Editing a minibinder against bacterial serine acetyltransferase

The starting design is an 85-residue minibinder that lays a beta sheet against loops near the start of its target, bacterial serine acetyltransferase. Every structure and outcome here is a computed prediction, untested by experiment.

Target sequence: MNKGSFVGLNSEIKGVPCFPHGVQGIFISNSAVIGKDAVIFQHVTIGSNTLPDSKHPGSPVIGDHVYIGAGAKIIGGITIGDYCRIGANAVVYEDMPPHSVAVCASTRIVQKANLDNTYRTTLGGKGYYFQDGKLHPGTPPEKE

Starting binder: SEVIEAEYDGYRLKMFPQPNPDQITSPNAYLVSVLLRIKPLNPGSSSFNGATRLFEVEALFSDSEKEIEKKVIKEAKKIVDELKQ

Predicted structure:
């Protein structure tokens, strides 16, 4: 029941964070600091940088009232100011001033004409493809 | 929503449950997320100097608050036992 999350022994969580979707996949490194009234979604990593020649070695120090979206990674000895908002899957490895928003770069959407997304696998040395909810032996039929 | 306190095996335990009823594990059960703070009652003589842990317990929709509290305390005591090893 306590598998799937981690909190380092020397971390400091100053208040009781809100965990809107539970604690699965949450990792909080040793020596991290989290201020009051944090909101922490599932699969958030608050991770240390152990490379001493990096720009920001050590563990993050996170201020008060910070909102951390699902899957975000906050890495290294950086400071996240009060009232920051970190978007889902954002990777933050530099300081954030208070009242800042970090988001991922926009997704590039590229249209392609003839994509073949048929799943193929091998069972017992024989090829199979997935179609209509089941695996079929052989190769997929040619498209029309 | 309310803090649960207990003393166990030389430690003070504070447990902060947060029900997640949208995280259904079966037709009649859901998850409760818990932040656990463990501090030794006598820091100089303890096996470890405290810890914070996250865990979950499964609650039935029919469970009372007291039944959920018992589940939370039971799991927290197991965590203390594991940390002492």
């Amino acid at each position: 029941m306590n598998k799937g999350s981690f909190v380092g022994l020397n971390s400091e969580i100053k208040g009781v964070p809100c965990f809107p979707h539970g604690v699965q996949g949450i990792f909080i490194s040793n020596s991290a600091v989290i201020g009051k009234d944090a909101v922490i979604f599932q699969h958030v990593t608050i991770g240390s940088n152990t490379l001493p020649d990096s720009k920001h070695p050590g563990s993050p120090v996170i201020g008060d009232h910070v909102y951390i979206g699902a899957g975000a990674k906050i890495i290294g000895g950086i400071t996240i100011g009060d009232y920051c908002r970190i978007g889902a899957n954002a990777v933050v490895y530099e300081d954030m001033p208070p009242h800042s928003v970090a988001v991922c770069a926009s997704t590039r959407i590229v249209q392609k004409a003839n994509l073949d997304n048929t799943y193929r696998t091998t069972l017992g040395g024989k090829g199979y493809y997935f179609q209509d909810g089941k695996l079929h032996p052989g190769t997929p039929p040619e498209k029309e | 929503s309310e803090v649960i306190e207990a003393e166990y095996d030389g430690y003070r335990l504070k447990m902060f449950p947060q029900p997640n009823p949208d995280q259904i594990t079966s037709p009649n059960a859901y998850l409760v997320s818990v932040l656990l703070r463990i501090k030794p009652l006598n820091p100089g003589s303890s096996s470890f100097n405290g810890a914070t842990r996250l865990f979950e317990v499964e609650a039935l929709f029919s469970d009372s608050e007291k039944e959920i509290e018992k589940k939370v305390i039971k799991e927290a005591k197991k965590i203390v036992d594991e940390l002492k090893q």

The binder's Q18, N20, Q23, R37, R53, L54 and E56 hydrogen-bond to the target's backbone. Its F16 rests on target V16, T52 on target V7, and L54 on target S5, V7, F19 and V23. All edits are to the binder. Each mutant is built from, and compared with, the baseline, meaning the best design so far.

Q: What happens with S33L/T52W/L54I?

A: Predicted affinity decreases. The mutant cannot be placed reliably, so its contacts are unknown. Bulky tryptophan may crowd target V7, or isoleucine may fit L54's site poorly, but the edits cannot be separated.

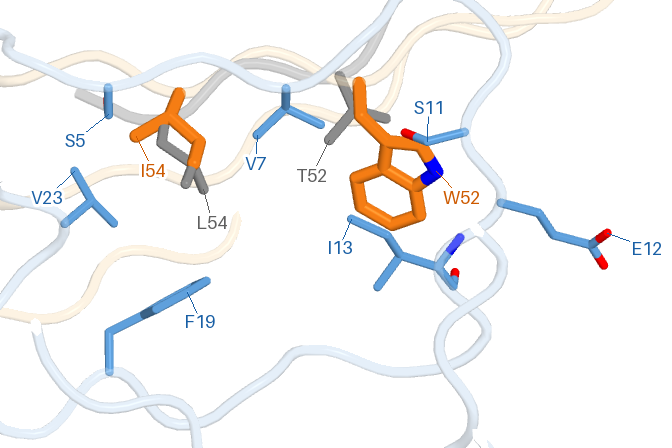
L54I and T52W near target V7, F19 and V23, with old side chains gray, new ones orange and target residues blue. The close-ups each come from a single predicted structure, whose polar contacts are dashed; the description keeps to bonds found in a majority of the models.

Q: How does E58D/E82I fare?

A: It is predicted to be roughly neutral. Binder position 58 stays out of steady contact, and I82, on the helix, only grazes target M1. Binder Q23 loses its hydrogen bonds to the backbone of target H21 and G22, suggesting these are dispensable.

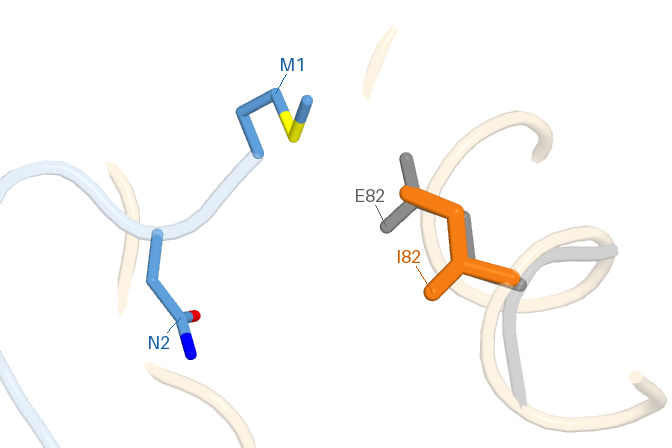
E82I beside target M1 and N2.

Q: What about L35I/L54F/I79N?

A: The modelled interaction gets weaker, and no dependable pose emerges. Binder L35 and I79 only skim the target, so the well-packed L54 is the natural suspect, though it is not changed alone.

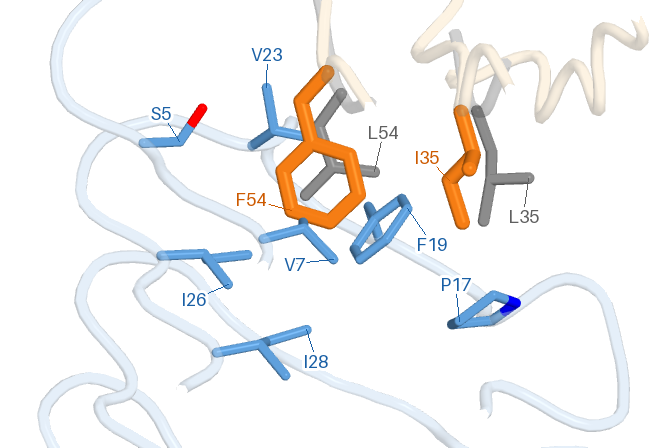
L54F and L35I near target V7, P17, F19 and V23.

Q: What does V57M/E58Y/E75M do?

A: Predicted affinity decreases, and the binder's placement becomes uncertain. The old contacts offer no explanation: binder V57 and E58 have no steady partner, and E75 merely brushes target M1.

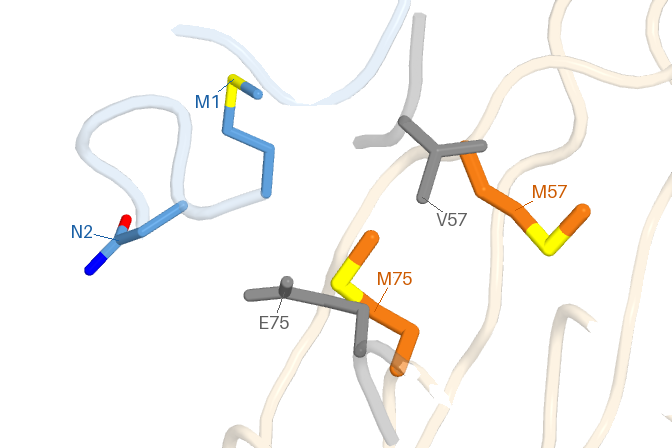
E75M and V57M, with target M1 and N2.

Q: And D22S/L35I/V57M?

A: This is predicted to be deleterious, again without a trustworthy pose. Of the three binder residues, only L35 reaches the target, lightly, at I13 and P17. L35I and V57M have now each appeared in two losing mutants, always in company.

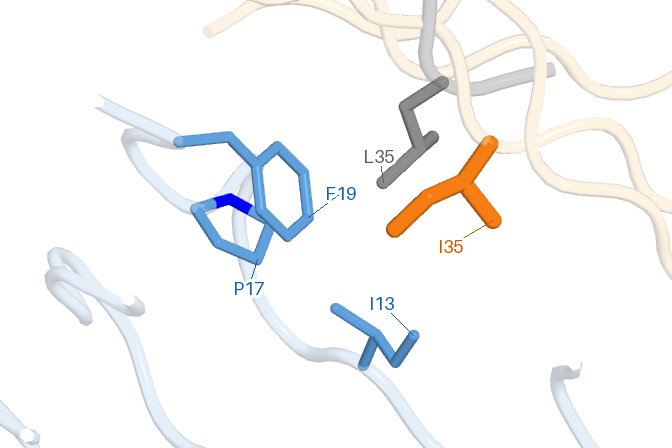
L35I near target I13, P17 and F19.

Q: What follows from R37Y/E56R/E82Q?

A: The modelled interaction gets weaker, leaving the pose unresolved. In the baseline, binder R37 bonds to the backbone of target I13 and G15, and E56 to target V23 and Q24. Tyrosine lacks arginine's array of hydrogen-bond donors, and E56R reverses a charge, so either could undo an attachment.

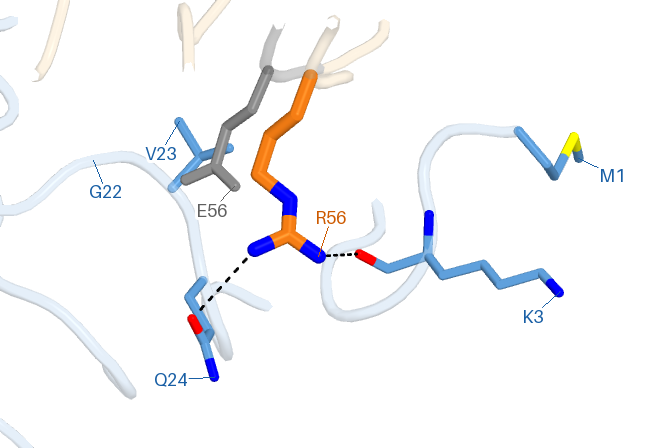
E56R near target G22, V23 and Q24.

Q: How does Q23E/F55M/E58D compare?

A: Predicted affinity is essentially unchanged. Binder E23 still lies against target H21 and hydrogen-bonds to it, replacing glutamine's backbone bonds. Binder M55 grazes target V23 as phenylalanine did, and L35 picks up contact with target V16, to no evident advantage.

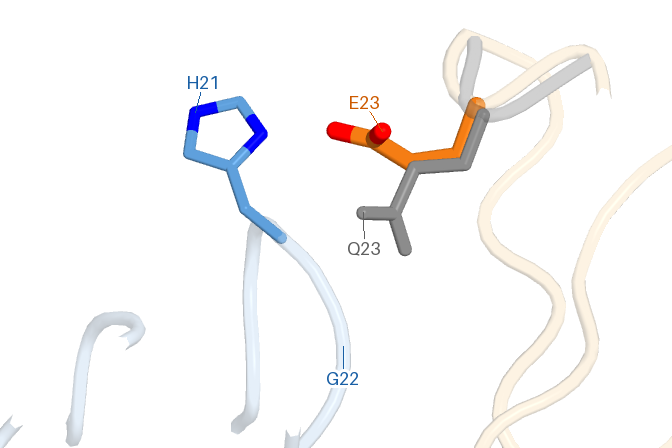
Q23E beside target H21 and G22.

Q: What is the effect of F55Y/I79V?

A: The pair is predicted to be about neutral. Binder position 55 keeps its faint touch on target V23 but not M1, and position 79 loses one on target N2. Such marginal contacts seem to matter little.

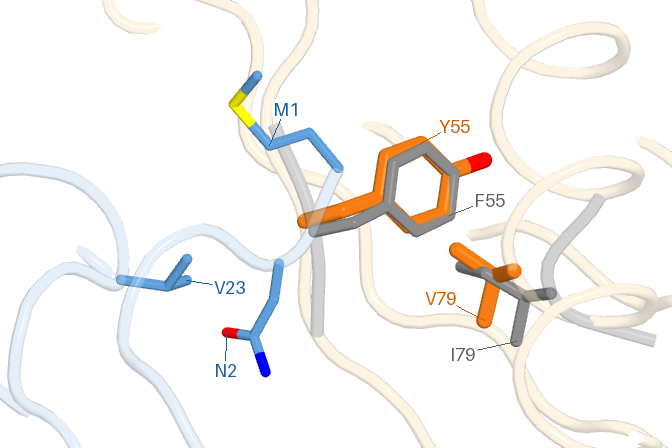
F55Y and I79V, with target M1, N2 and V23.

Q: What happens with F16N/L35Q/V57G?

A: Predicted affinity decreases, and no convincing complex forms in the model. The first two edits put polar amides where binder side chains met the nonpolar target I13, V16 and P17. Glycine may also loosen the binder's strand.

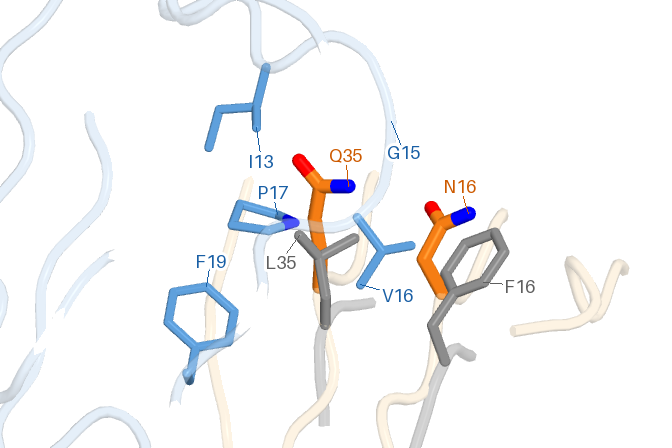
L35Q and F16N near target I13, V16 and P17.

Q: What about I24R/L35F/T52I?

A: Predicted affinity increases. Where leucine only skimmed the surface, binder F35 nestles against target I13, V16, P17 and F19. Binder I52 keeps target V7 and adds I13. Binder position 24 has no steady contact before or after, and Q23 gives up its bond to target G22. Fuller coverage of a hydrophobic patch is the likely reason, though no edit is tested singly. All three enter the baseline.

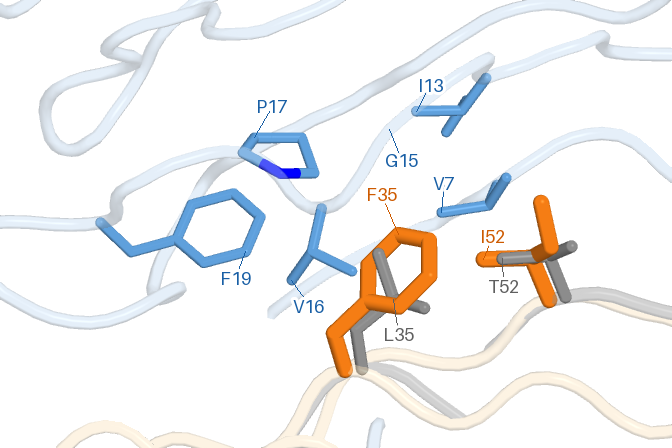
L35F and T52I with target V7, I13, V16, P17 and F19.

Q: How does F16L/R37W/L54F fare?

A: The modelled interaction gets much weaker, and the pose is unreliable. Three contacting binder residues change together: F16 on target V16, R37 bonded to target I13, and L54, which by now also reaches target I26. Large rings at 37 and 54 may simply not fit.

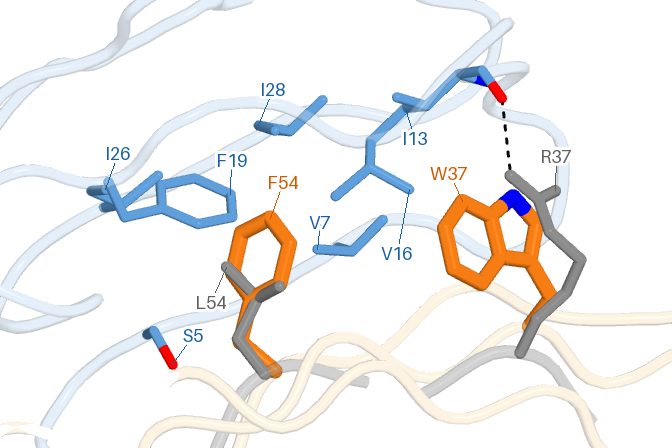
L54F and R37W near target V7, I13, F19 and I26.

Q: And F16L/F35Y?

A: Predicted affinity decreases sharply, with no credible placement. Tyrosine would bring a hydroxyl into the nonpolar patch under binder F35, while leucine removes the ring lying on target V16. F16L also featured in the previous large loss, so the hydroxyl cannot be assumed responsible.

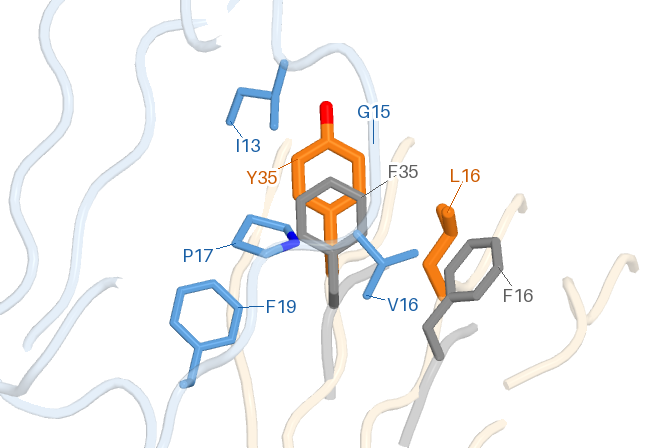
F35Y and F16L near target I13, V16, P17 and F19.

Q: What does Q23L/E56D do?

A: It is predicted to be beneficial. Binder L23 stays against target H21 without glutamine's hydrogen bond. The shorter binder D56 keeps the bond to the backbone of target V23, and its packing shifts from V23 to G22. A compact acid may suit this turn, or leucine may suit the histidine ring. Both edits join the baseline.

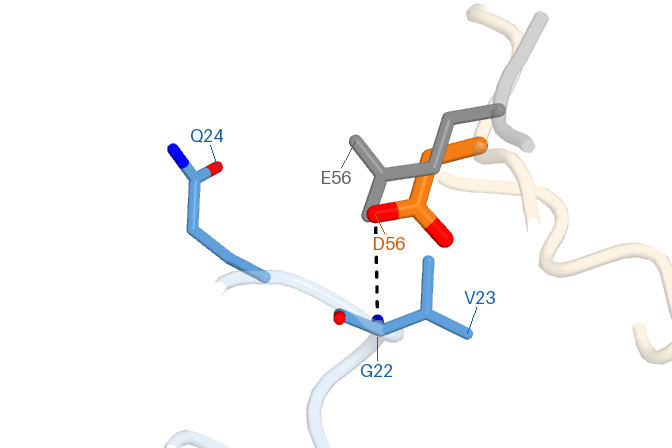
E56D beside target G22, V23 and Q24.

Q: What comes of A51R/I52E/F55Y?

A: The modelled interaction gets weaker. Binder R51 gains contact with target L9, but E52 only brushes target V7 and S11, where isoleucine sat firmly on V7 and I13. Binder F35 also loses target F19. Since F55Y was tolerated earlier, the likeliest cause is a charge at the hydrophobic patch.

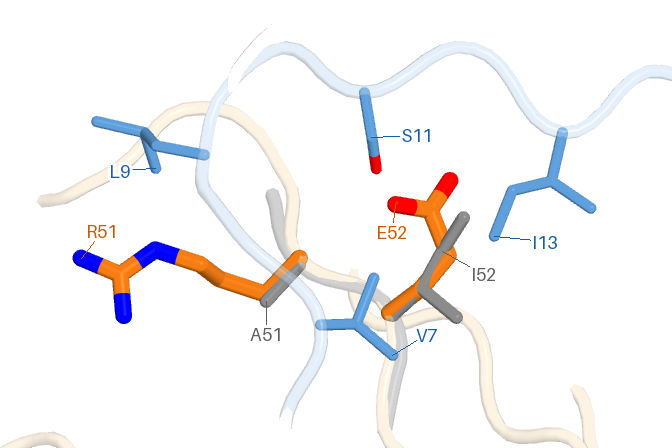
I52E and A51R near target V7, L9, S11 and I13.

Q: How about Q18M/L54H/E82V?

A: Predicted affinity decreases greatly, and the binding position is left in doubt. Methionine cannot make binder Q18's side-chain bonds to the backbone of target P17 and F19. Histidine puts a polar ring where binder L54 met target V7, F19, V23 and I26. Either could be costly.

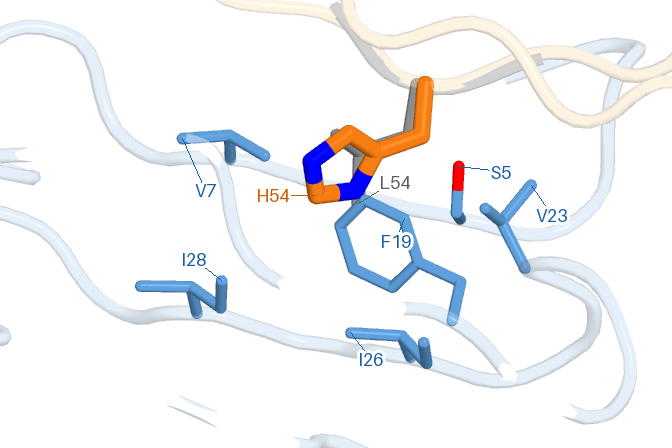
L54H, laid onto the earlier design's pose, near target V7, F19, V23 and I26.

Q: What happens with F48V/R53M?

A: The modelled interaction holds about steady. The binder loses F48's slight touch on target L9 and R53's hydrogen bond to the backbone of target V7, so neither appears essential.

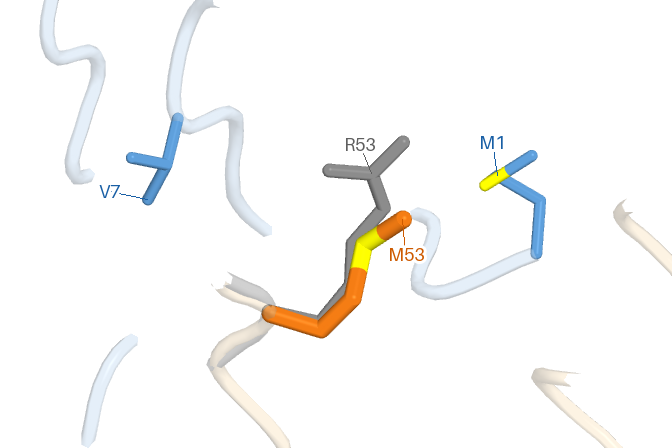
R53M with target M1 and V7.

Q: What is the effect of M15I/F16H/S33A?

A: Predicted affinity increases. Binder H16 rests on target V16 as phenylalanine did, suggesting that a flat ring suits this spot. Binder A33 settles against target G22, which serine only grazed; a small nonpolar group can approach glycine closely. Binder position 15 has no steady contact either way. The credit cannot be divided, and all three edits are kept.

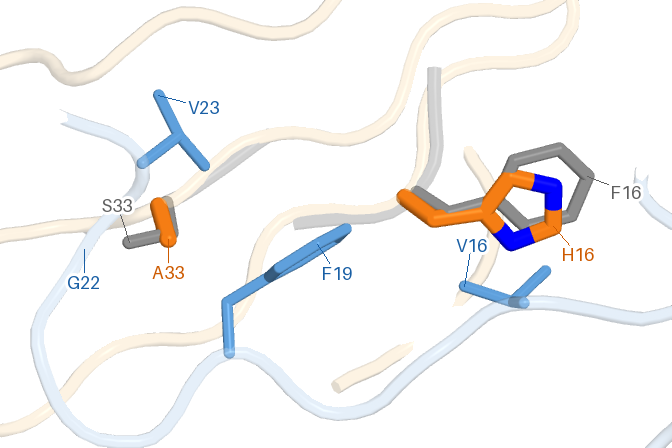
S33A and F16H with target V16, F19, G22 and V23.

Q: How does D9K/N49P fare?

A: It is predicted to be about neutral, and the baseline stands. Both positions lie in binder loops and have no steady contact with the target before or after.

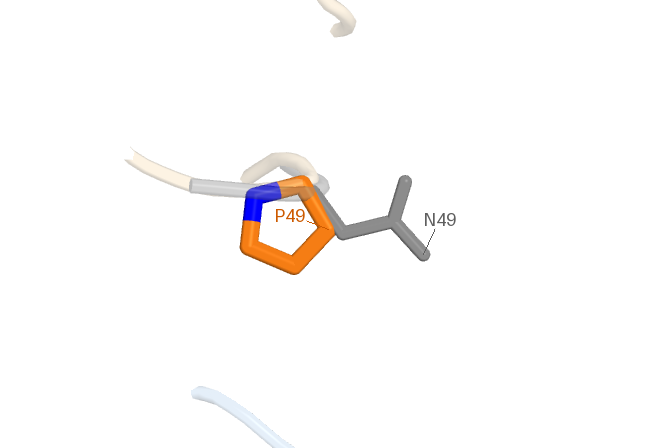
N49P, with no target residue close enough to be drawn.

The best design overall carries M15I/F16H/Q23L/I24R/S33A/L35F/T52I/E56D. Its modelled interface is confident, and its predicted binding is far better than that of the start.

Final binder: SEVIEAEYDGYRLKIHPQPNPDLRTSPNAYLVAVFLRIKPLNPGSSSFNGAIRLFDVEALFSDSEKEIEKKVIKEAKKIVDELKQ

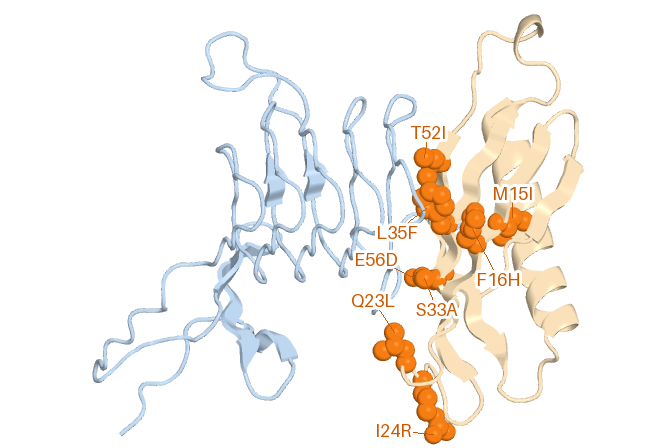
The final complex, with the target pale blue, the binder pale orange and side chains that differ from the start as orange spheres.

What this target wants, according to the predictions, is nonpolar cover for its loops, edged with hydrogen bonds to its backbone. They favor phenylalanine at binder position 35, over target I13, V16, P17 and F19; isoleucine at 52, on target V7 and I13; and leucine at 54, among target V7, F19, V23 and I26. Around these, they favor a ring at binder 16, leucine at 23 against target H21, and alanine at 33 and aspartate at 56 beside target G22. Binder Q18, N20 and R37 supply backbone bonds worth keeping, whereas R53's appears optional.

The predictions disfavor polar or charged groups at binder 35 and 52, tryptophan at 52, leucine or asparagine at 16, leucine at 33 and arginine at 56. Every mutant replacing binder L54, R37 or V57 also loses predicted affinity, although V57 makes no steady contact. Because the edits all come in groups, these preferences remain inferences.